A nanobody against ZapA, edit by edit

The binder covers a largely helical surface of ZapA, a cell division protein from Bacteroidales, where hydrophobic side chains lie among polar and charged ones. It is a nanobody, with binding loops CDR1, CDR2 and CDR3. Every structure and outcome here is a model's prediction, not a laboratory result.

Target sequence: MAGINNEKLNITLHIYDEDIQVTIPREDEELYRNAAKLITSTISSYAEVYRGRKGEKIIHYMALIDIALRYAREAKRNDMTPVNELLGKLTSEIEKALDDRE

Starting binder: QVQLVESGGGPVEAGGSLRLSCAASGRNFENSNFAWFRQAPGKEREFLSVLLTFLGGISIADSVKGRFTMSRDPAKITVYLQMNGLKPEDTAVYYCAAIDPFKADRIRSPSSYDDWGQGTQVTVSS

Co-folded model of the target and the binder:
Amino acid sequence: MAGINNEKLNITLHIYDEDIQVTIPREDEELYRNAAKLITSTISSYAEVYRGRKGEKIIHYMALIDIALRYAREAKRNDMTPVNELLGKLTSEIEKALDDRE
Amino acid sequence: QVQLVESGGGPVEAGGSLRLSCAASGRNFENSNFAWFRQAPGKEREFLSVLLTFLGGISIADSVKGRFTMSRDPAKITVYLQMNGLKPEDTAVYYCAAIDPFKADRIRSPSSYDDWGQGTQVTVSS
């Protein structure tokens, strides 16, 4: 197998209290199962804290927000723009220091 | 992996108060949920409280509700357990713990937590 895997799997994702059938690329099986685990654990955490105080629909939305915030934070961490700006400033400061030595 | 260090334990007279601190550090500590547990001699670890980091939900165990409260500083690096009206039966080692959201969904169970502090001793005298 030289890079692209075209095989598909039919699997059942167990998500909190539901089962969802999906057809996925074989190479992505672990990714999909880990996503199901994260969703399940996040819903369960909010349910344990808020059951009796908030409806099930709101608890699920809170879990969605939690997961979306985790994704957004990771996407921001991978943004190299702040690093590139810092490198630009440092380069400029070094160039100024070298010019002042003349 | 989250590193956790508890402090603030010690001897206290019955009816007194203590505030425990848990300093968190390491990679991704800001994404972890945090809990307090305690373990009295010869007993299993007992859940006390949990804080859900992103939306701020807190749950307190019924056994200490009204006496113990949990909070987090605005910088999100320290969690606190405020303990009021302490009793001799509160004598235990108190642990701060953090949970990886990918691994477990039972936030009241000690087996769900991957990262633990060393513990701080609280001793309540009569």
């Amino acid at each position: 197998m030289a890079g692209i895997n075209n095989e598909k799997l039919n699997i059942t994702l167990h998500i909190y209290d539901e089962d969802i059938q999906v057809t996925i690329p074989r190479e992505d099986e672990e990714l999909y199962r880990n996503a199901a685990k994260l969703i399940t654990s996040t819903i369960s955490s909010y349910a344990e804290v808020y059951r009796g105080r908030k409806g099930e629909k709101i608890i699920h939305y809170m879990a969605l927000i939690d997961i979306a915030l985790r994704y957004a934070r990771e996407a921001k961490r991978n943004d190299m723009t702040p690093v590139n700006e810092l490198l630009g400033k440092l380069t400029s400061e070094i160039e100024k220091a070298l010019d002042d030595r003349e | 992996q989250v590193q956790l260090v508890e402090s603030g334990g010690g001897p206290v007279e019955a009816g007194g108060s203590l505030r425990l601190s848990c300093a968190a550090s390491g990679r991704n500590f800001e994404n972890s949920n945090f809990a307090w547990f305690r373990q009295a001699p010869g007993k299993e670890r007992e859940f006390l409280s949990v804080l859900l980091t992103f939306l701020g939900g807190i749950s307190i165990a019924d056994s200490v509700k009204g006496r113990f409260t949990m909070s987090r500083d605005p910088a999100k690096i320290t969690v606190y357990l405020q303990m009021n009206g302490l009793k001799p039966e509160d004598t235990a080692v108190y642990y701060c713990a953090a949970i990886d959201p990918f691994k477990a969904d039972r936030i009241r169970s000690p087996s769900s937590y991957d990262d633990w502090g060393q513990g701080t001793q609280v001793t309540v005298s009569s």

Residues are numbered sequentially along each chain, not by an antibody scheme. Each candidate edits the best binder so far, called the reference, and is compared with it.

1. The binder with E30R and N33D in CDR1, G56R in CDR2 and R108K in CDR3 is predicted to be a weaker hit than the reference. Binder D33 gains a salt bridge with target R70, but position 30 loses its bridge to target R77, and position 108 its bridge to target E48. Binder R56 finds no lasting partner. The lost charge pairs may outweigh the new one, and the starting design remains the reference.

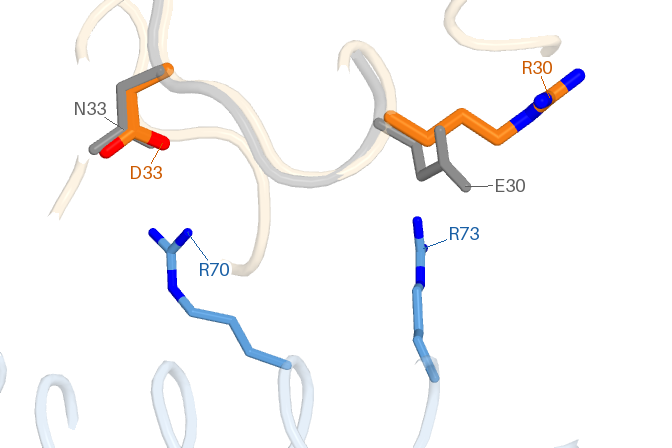
E30R and N33D near target R70 and R73, with the old binder laid onto the new pose, old side chains in gray, new ones in orange and target residues in blue. Dashes in these pictures mark polar contacts in a single prediction; some don't hold up in repeat predictions, and the text doesn't count them.

2. F102Y, in CDR3, is a probable wash for predicted binding. Either ring rests against target L38, so the added hydroxyl seems to matter little. The edit is not kept.

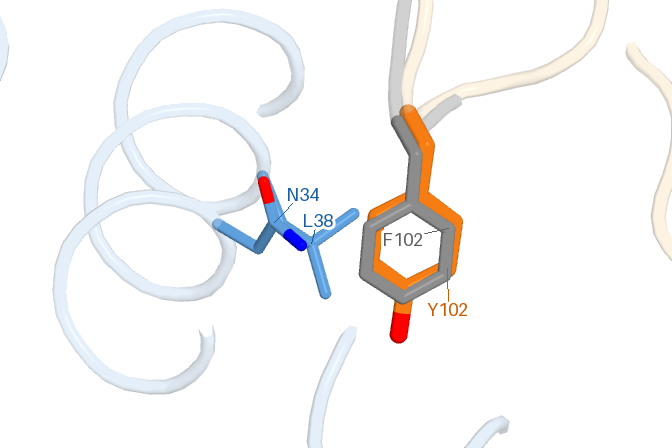
F102Y beside target N34 and L38.

3. F102D is predicted to reduce affinity, and the model cannot place this binder reliably. A small, charged aspartate is presumably a poor substitute for a ring against the hydrophobic target L38. The reference stands.

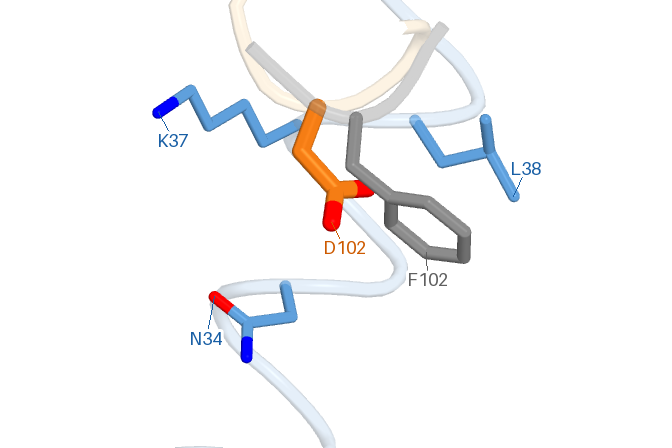
F102D with target N34, K37 and L38.

4. Together, V50G, F54S and L55F in CDR2 and D105E in CDR3 are predicted to weaken binding, with no dependable pose. In the reference, F54 lies against target D66, L69, R70 and R73, and L55 against target Y46, M62 and I65. Disturbing both may undermine this hydrophobic contact, though the edits cannot be separated. None is kept.

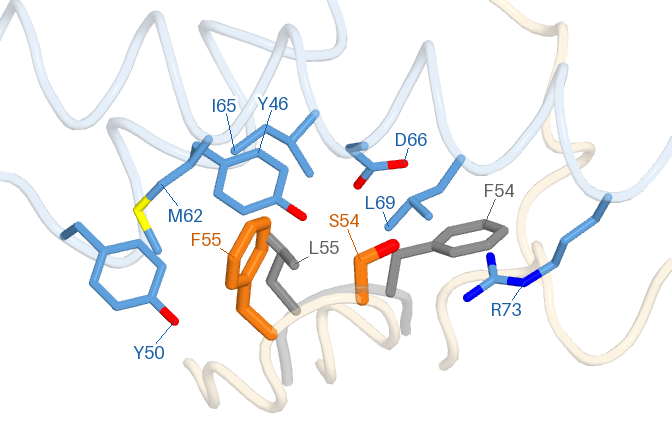
L55F and F54S among target Y46, Y50, M62, I65, D66, L69 and R73.

5. With L55W and G57M in CDR2 and F102T and I107H in CDR3, the binder is predicted to be a much weaker hit. Its placement is uncertain, so only the old contacts can guide us. The edits replace side chains that pack in both loops, including I107 against target S45 and E48, and all are discarded.

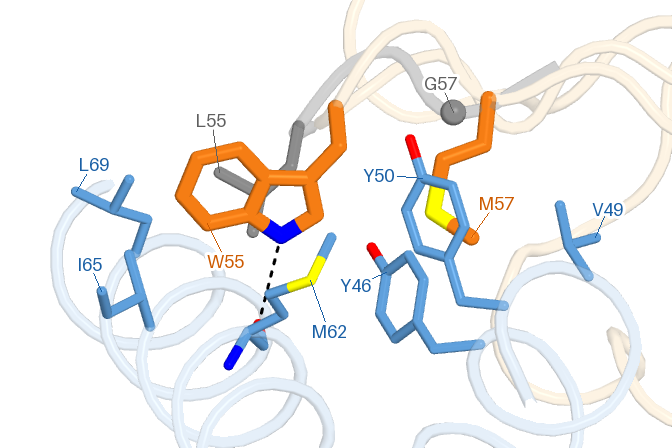
L55W and G57M near target Y46, V49, Y50, M62, I65 and L69.

6. F54I, in CDR2, is a probable improvement in predicted binding. Isoleucine keeps the packing against target D66, L69 and R70 while giving up target R73. The contacts alone do not explain the gain, though a compact, branched side chain may fit here more easily than a ring. This candidate becomes the reference.

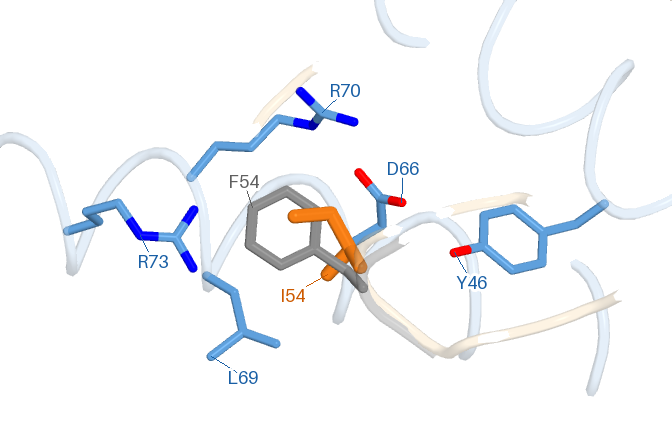
F54I among target Y46, D66, L69, R70 and R73.

7. The combination of I54L, L55F and G57P in CDR2 with A104V in CDR3 is predicted to reduce affinity sharply. No reliable pose emerges. Both hydrophobic side chains at 54 and 55 change shape while a proline restricts the nearby backbone, and any of these could be responsible. The reference is unchanged.

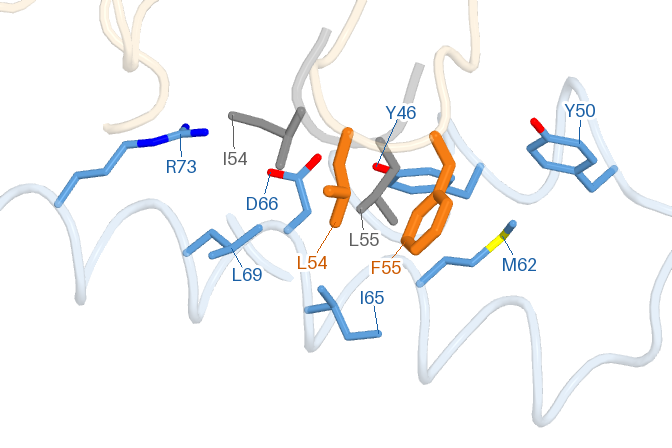
L55F and I54L with target Y46, Y50, M62, I65, D66, L69 and R73.

8. N33P in CDR1, L55A and G57I in CDR2 and F102L in CDR3 are together predicted to weaken binding greatly. Again the pose is unresolved. Alanine is probably too short to fill the leucine's place against target Y46, M62 and I65, but the other edits may also contribute. The set is dropped.

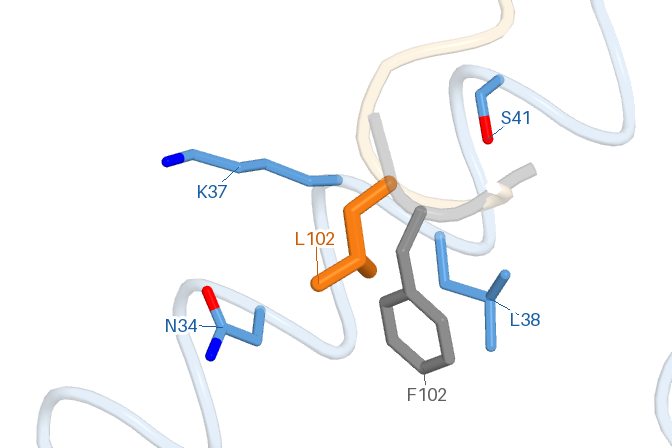
F102L near target N34, K37, L38 and S41.

9. The binder with F102Y, now alongside I54, is predicted to be a comparable hit to the reference. Both rings contact target N34 and L38, again suggesting that they are interchangeable. The reference keeps its phenylalanine.

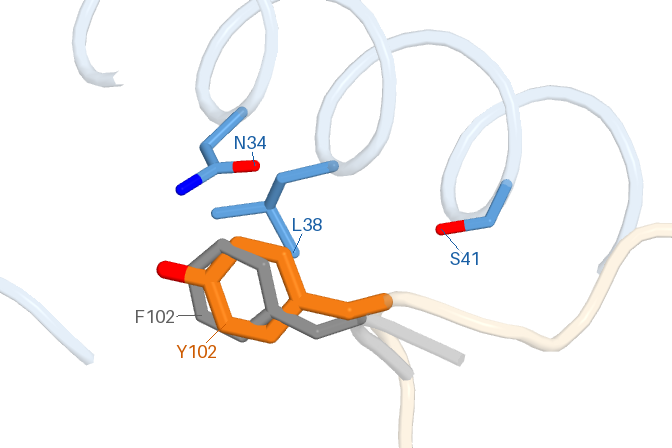
F102Y beside target N34, L38 and S41.

10. N31L in CDR1, L52I and G57Q in CDR2 and F102Y in CDR3 amount to a probable large impairment of predicted binding, without a trustworthy pose. Since F102Y is neutral alone, suspicion falls on the others. Leucine cannot make binder N31's side-chain hydrogen bond to target R73, and isoleucine may not reproduce L52's fit against target S45, Y46 and V49. Nothing carries forward.

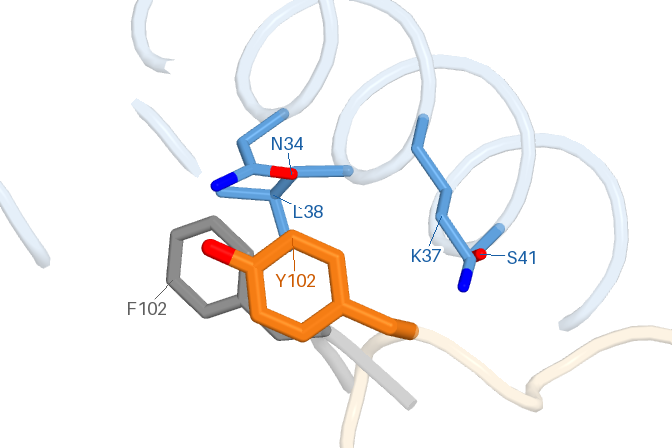
F102Y with target N34, K37, L38 and S41.

11. L55Y, in CDR2, is predicted to reduce affinity. Tyrosine still meets target Y46 and M62 but loses I65. Binder L52 and G57 pick up contacts with target Y50, while binder N31 loses its backbone hydrogen bond to target R70. The larger ring seems to shift the fit, and leucine stays.

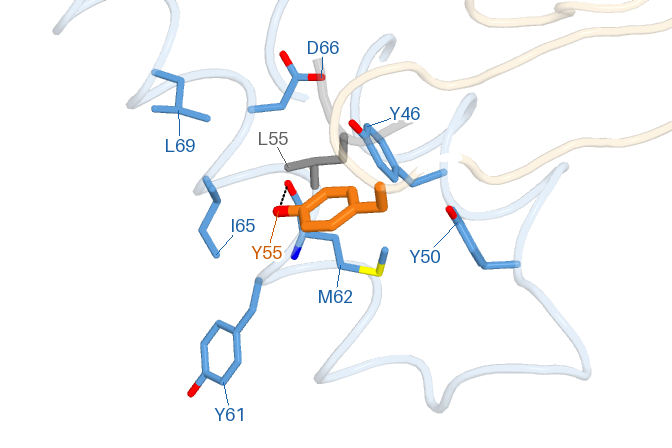
L55Y among target Y46, Y50, Y61, M62, I65, D66 and L69.

12. L55Y with G57P, I58E and S59T, all in CDR2, is predicted to leave binding about unchanged. The loop sits differently: Y55 only grazes target Y50, and I54 leaves target D66 and L69. Meanwhile, binder E58 settles against target Y50 and R53, and binder T53 hydrogen-bonds to target Y46 and D66. The new contacts may offset the lost ones, but the reference stays.

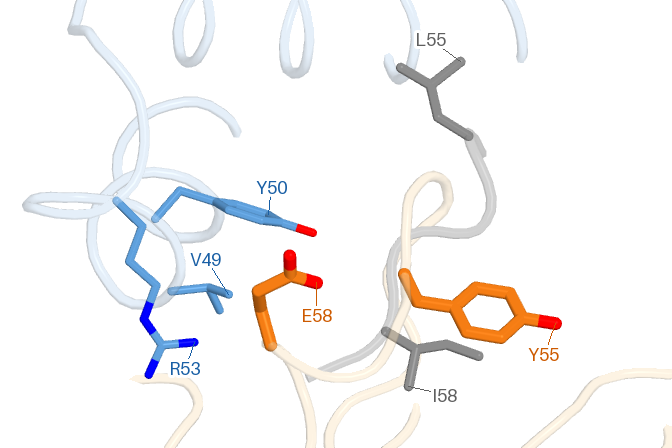
I58E and L55Y near target V49, Y50 and R53, with the old binder laid onto the new pose.

13. The binder with F34Y in CDR1, G57A in CDR2, and F102Y and D105Y in CDR3 is predicted to be a stronger hit. Where glycine only brushed the surface, A57 packs against target Y46 and Y50. Binder Y105 keeps the packing on target S41 and adds hydrogen bonds to S41 and T42. Binder Y34 has no steady contact, and Y102 only skims target L38. Positions 57 and 105 are plausible contributors, though neither is tested alone. All four edits enter the reference.

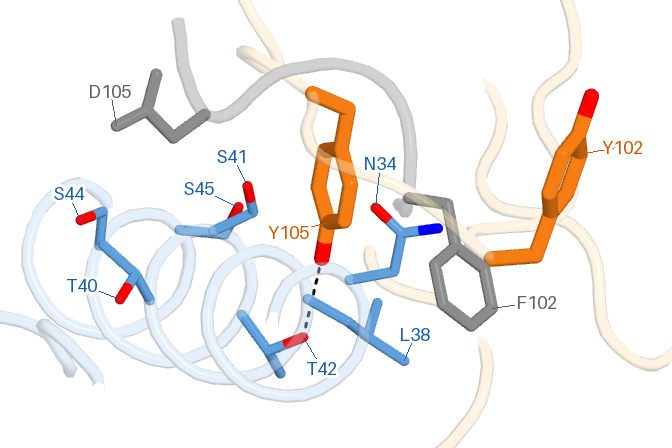
D105Y and F102Y along target N34, L38, T40, S41, T42, S44 and S45.

14. L52R, in CDR2, is a probable severe impairment of predicted binding, and the model finds no convincing placement. The leucine sits against target S45, Y46 and V49, an uncharged patch likely to accommodate a long, charged arginine poorly. The edit is rejected.

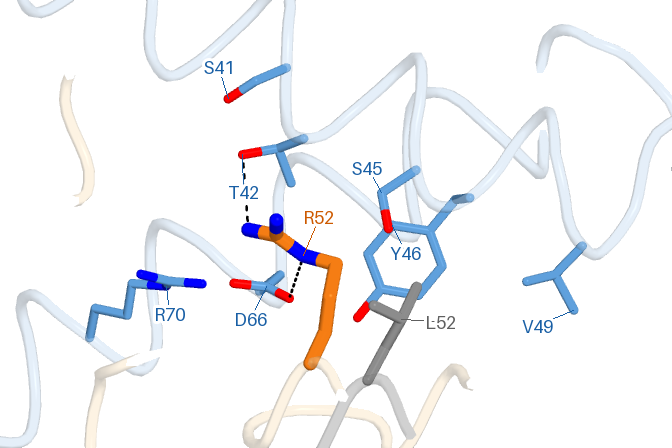
L52R with target S41, T42, S45, Y46, V49, D66 and R70.

15. L55Y and I58V in CDR2, with Y102E and I107T in CDR3, are predicted to reduce affinity greatly. Binder Y55 retains the leucine's partners, but A57 loses target Y46, and the smaller T107 scarcely reaches target S45 and E48. Binder V58 and E102 remain marginal, like their predecessors. Thinner packing may explain part of the drop, and the reference holds.

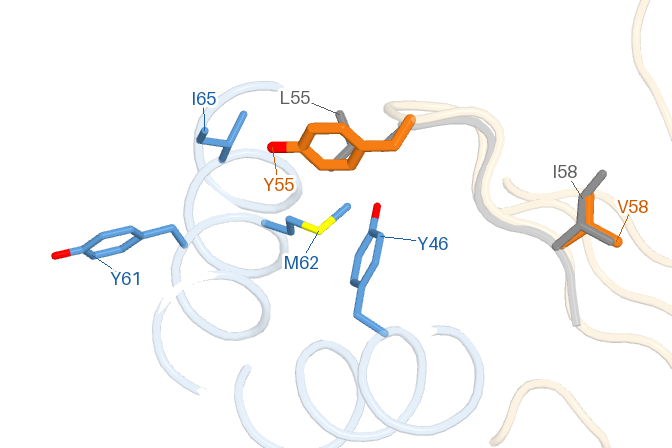
L55Y and I58V near target Y46, Y61, M62 and I65.

16. L55F is predicted to weaken binding. The CDR2 ring still touches target Y46, M62 and I65, and CDR3 even gains contacts with target T40 and S45, so the contacts do not account for the result. Taken with L55Y, it suggests that leucine's shape suits this site better than a ring's. Leucine is retained.

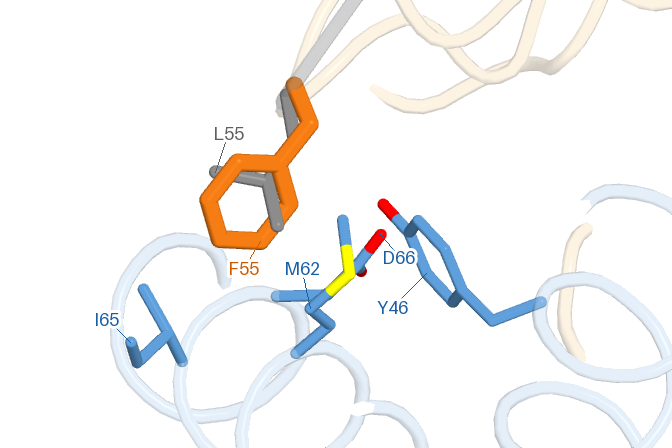
L55F among target Y46, M62, I65 and D66.

17. The binder with N33H in CDR1, I58T in CDR2, and P101V and K103D in CDR3 is predicted to be a stronger hit. Binder D103 forms a salt bridge with target K37, where the old lysine carried a like charge. V101 keeps target R70, adds L38 and makes a backbone hydrogen bond to S41. Binder E30 gains a bridge to target R73, although R108 loses its bridge to target E48. H33 gives up the hydrogen bond to target R70, and T58 stays peripheral. The CDR3 changes offer a plausible but untested explanation, and all four edits are kept.

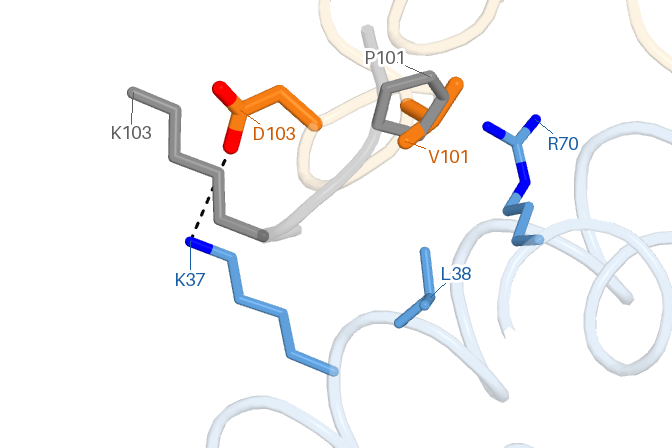
P101V and K103D beside target K37, L38 and R70.

Candidate 17 is the best overall, carrying N33H, F34Y, F54I, G57A, I58T, P101V, F102Y, K103D and D105Y. It is predicted to bind far better than the starting design, though its modelled interface is only moderately confident.

Final binder: QVQLVESGGGPVEAGGSLRLSCAASGRNFENSHYAWFRQAPGKEREFLSVLLTILGATSIADSVKGRFTMSRDPAKITVYLQMNGLKPEDTAVYYCAAIDVYDAYRIRSPSSYDDWGQGTQVTVSS

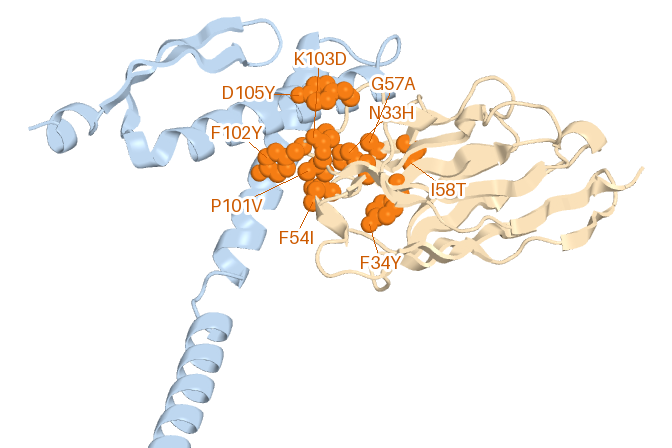
The whole final complex, with the target pale blue, the binder pale orange and side chains that differ from the start as orange spheres.

Against this target, the predictions favor aliphatic side chains in CDR2: leucine at 52 against target S45, Y46 and V49, isoleucine at 54 against target D66, L69 and R70, and leucine at 55 against target Y46, M62 and I65. In CDR3, they favor either phenylalanine or tyrosine at 102, near target L38.

Other preferences rest on grouped edits and are less certain. These are a small alanine at 57 by target Y50, valine at 101 by target L38 and R70, tyrosine at 105 along target T40, S41 and S44, and isoleucine at 107 over target S45 and E48. Acidic side chains at 30 and 103 complement target R73 and K37, respectively.

The predictions argue against arginine at 52, an acid at 102, and an aromatic ring simply swapped in at 55, even when it touches the same target residues as leucine.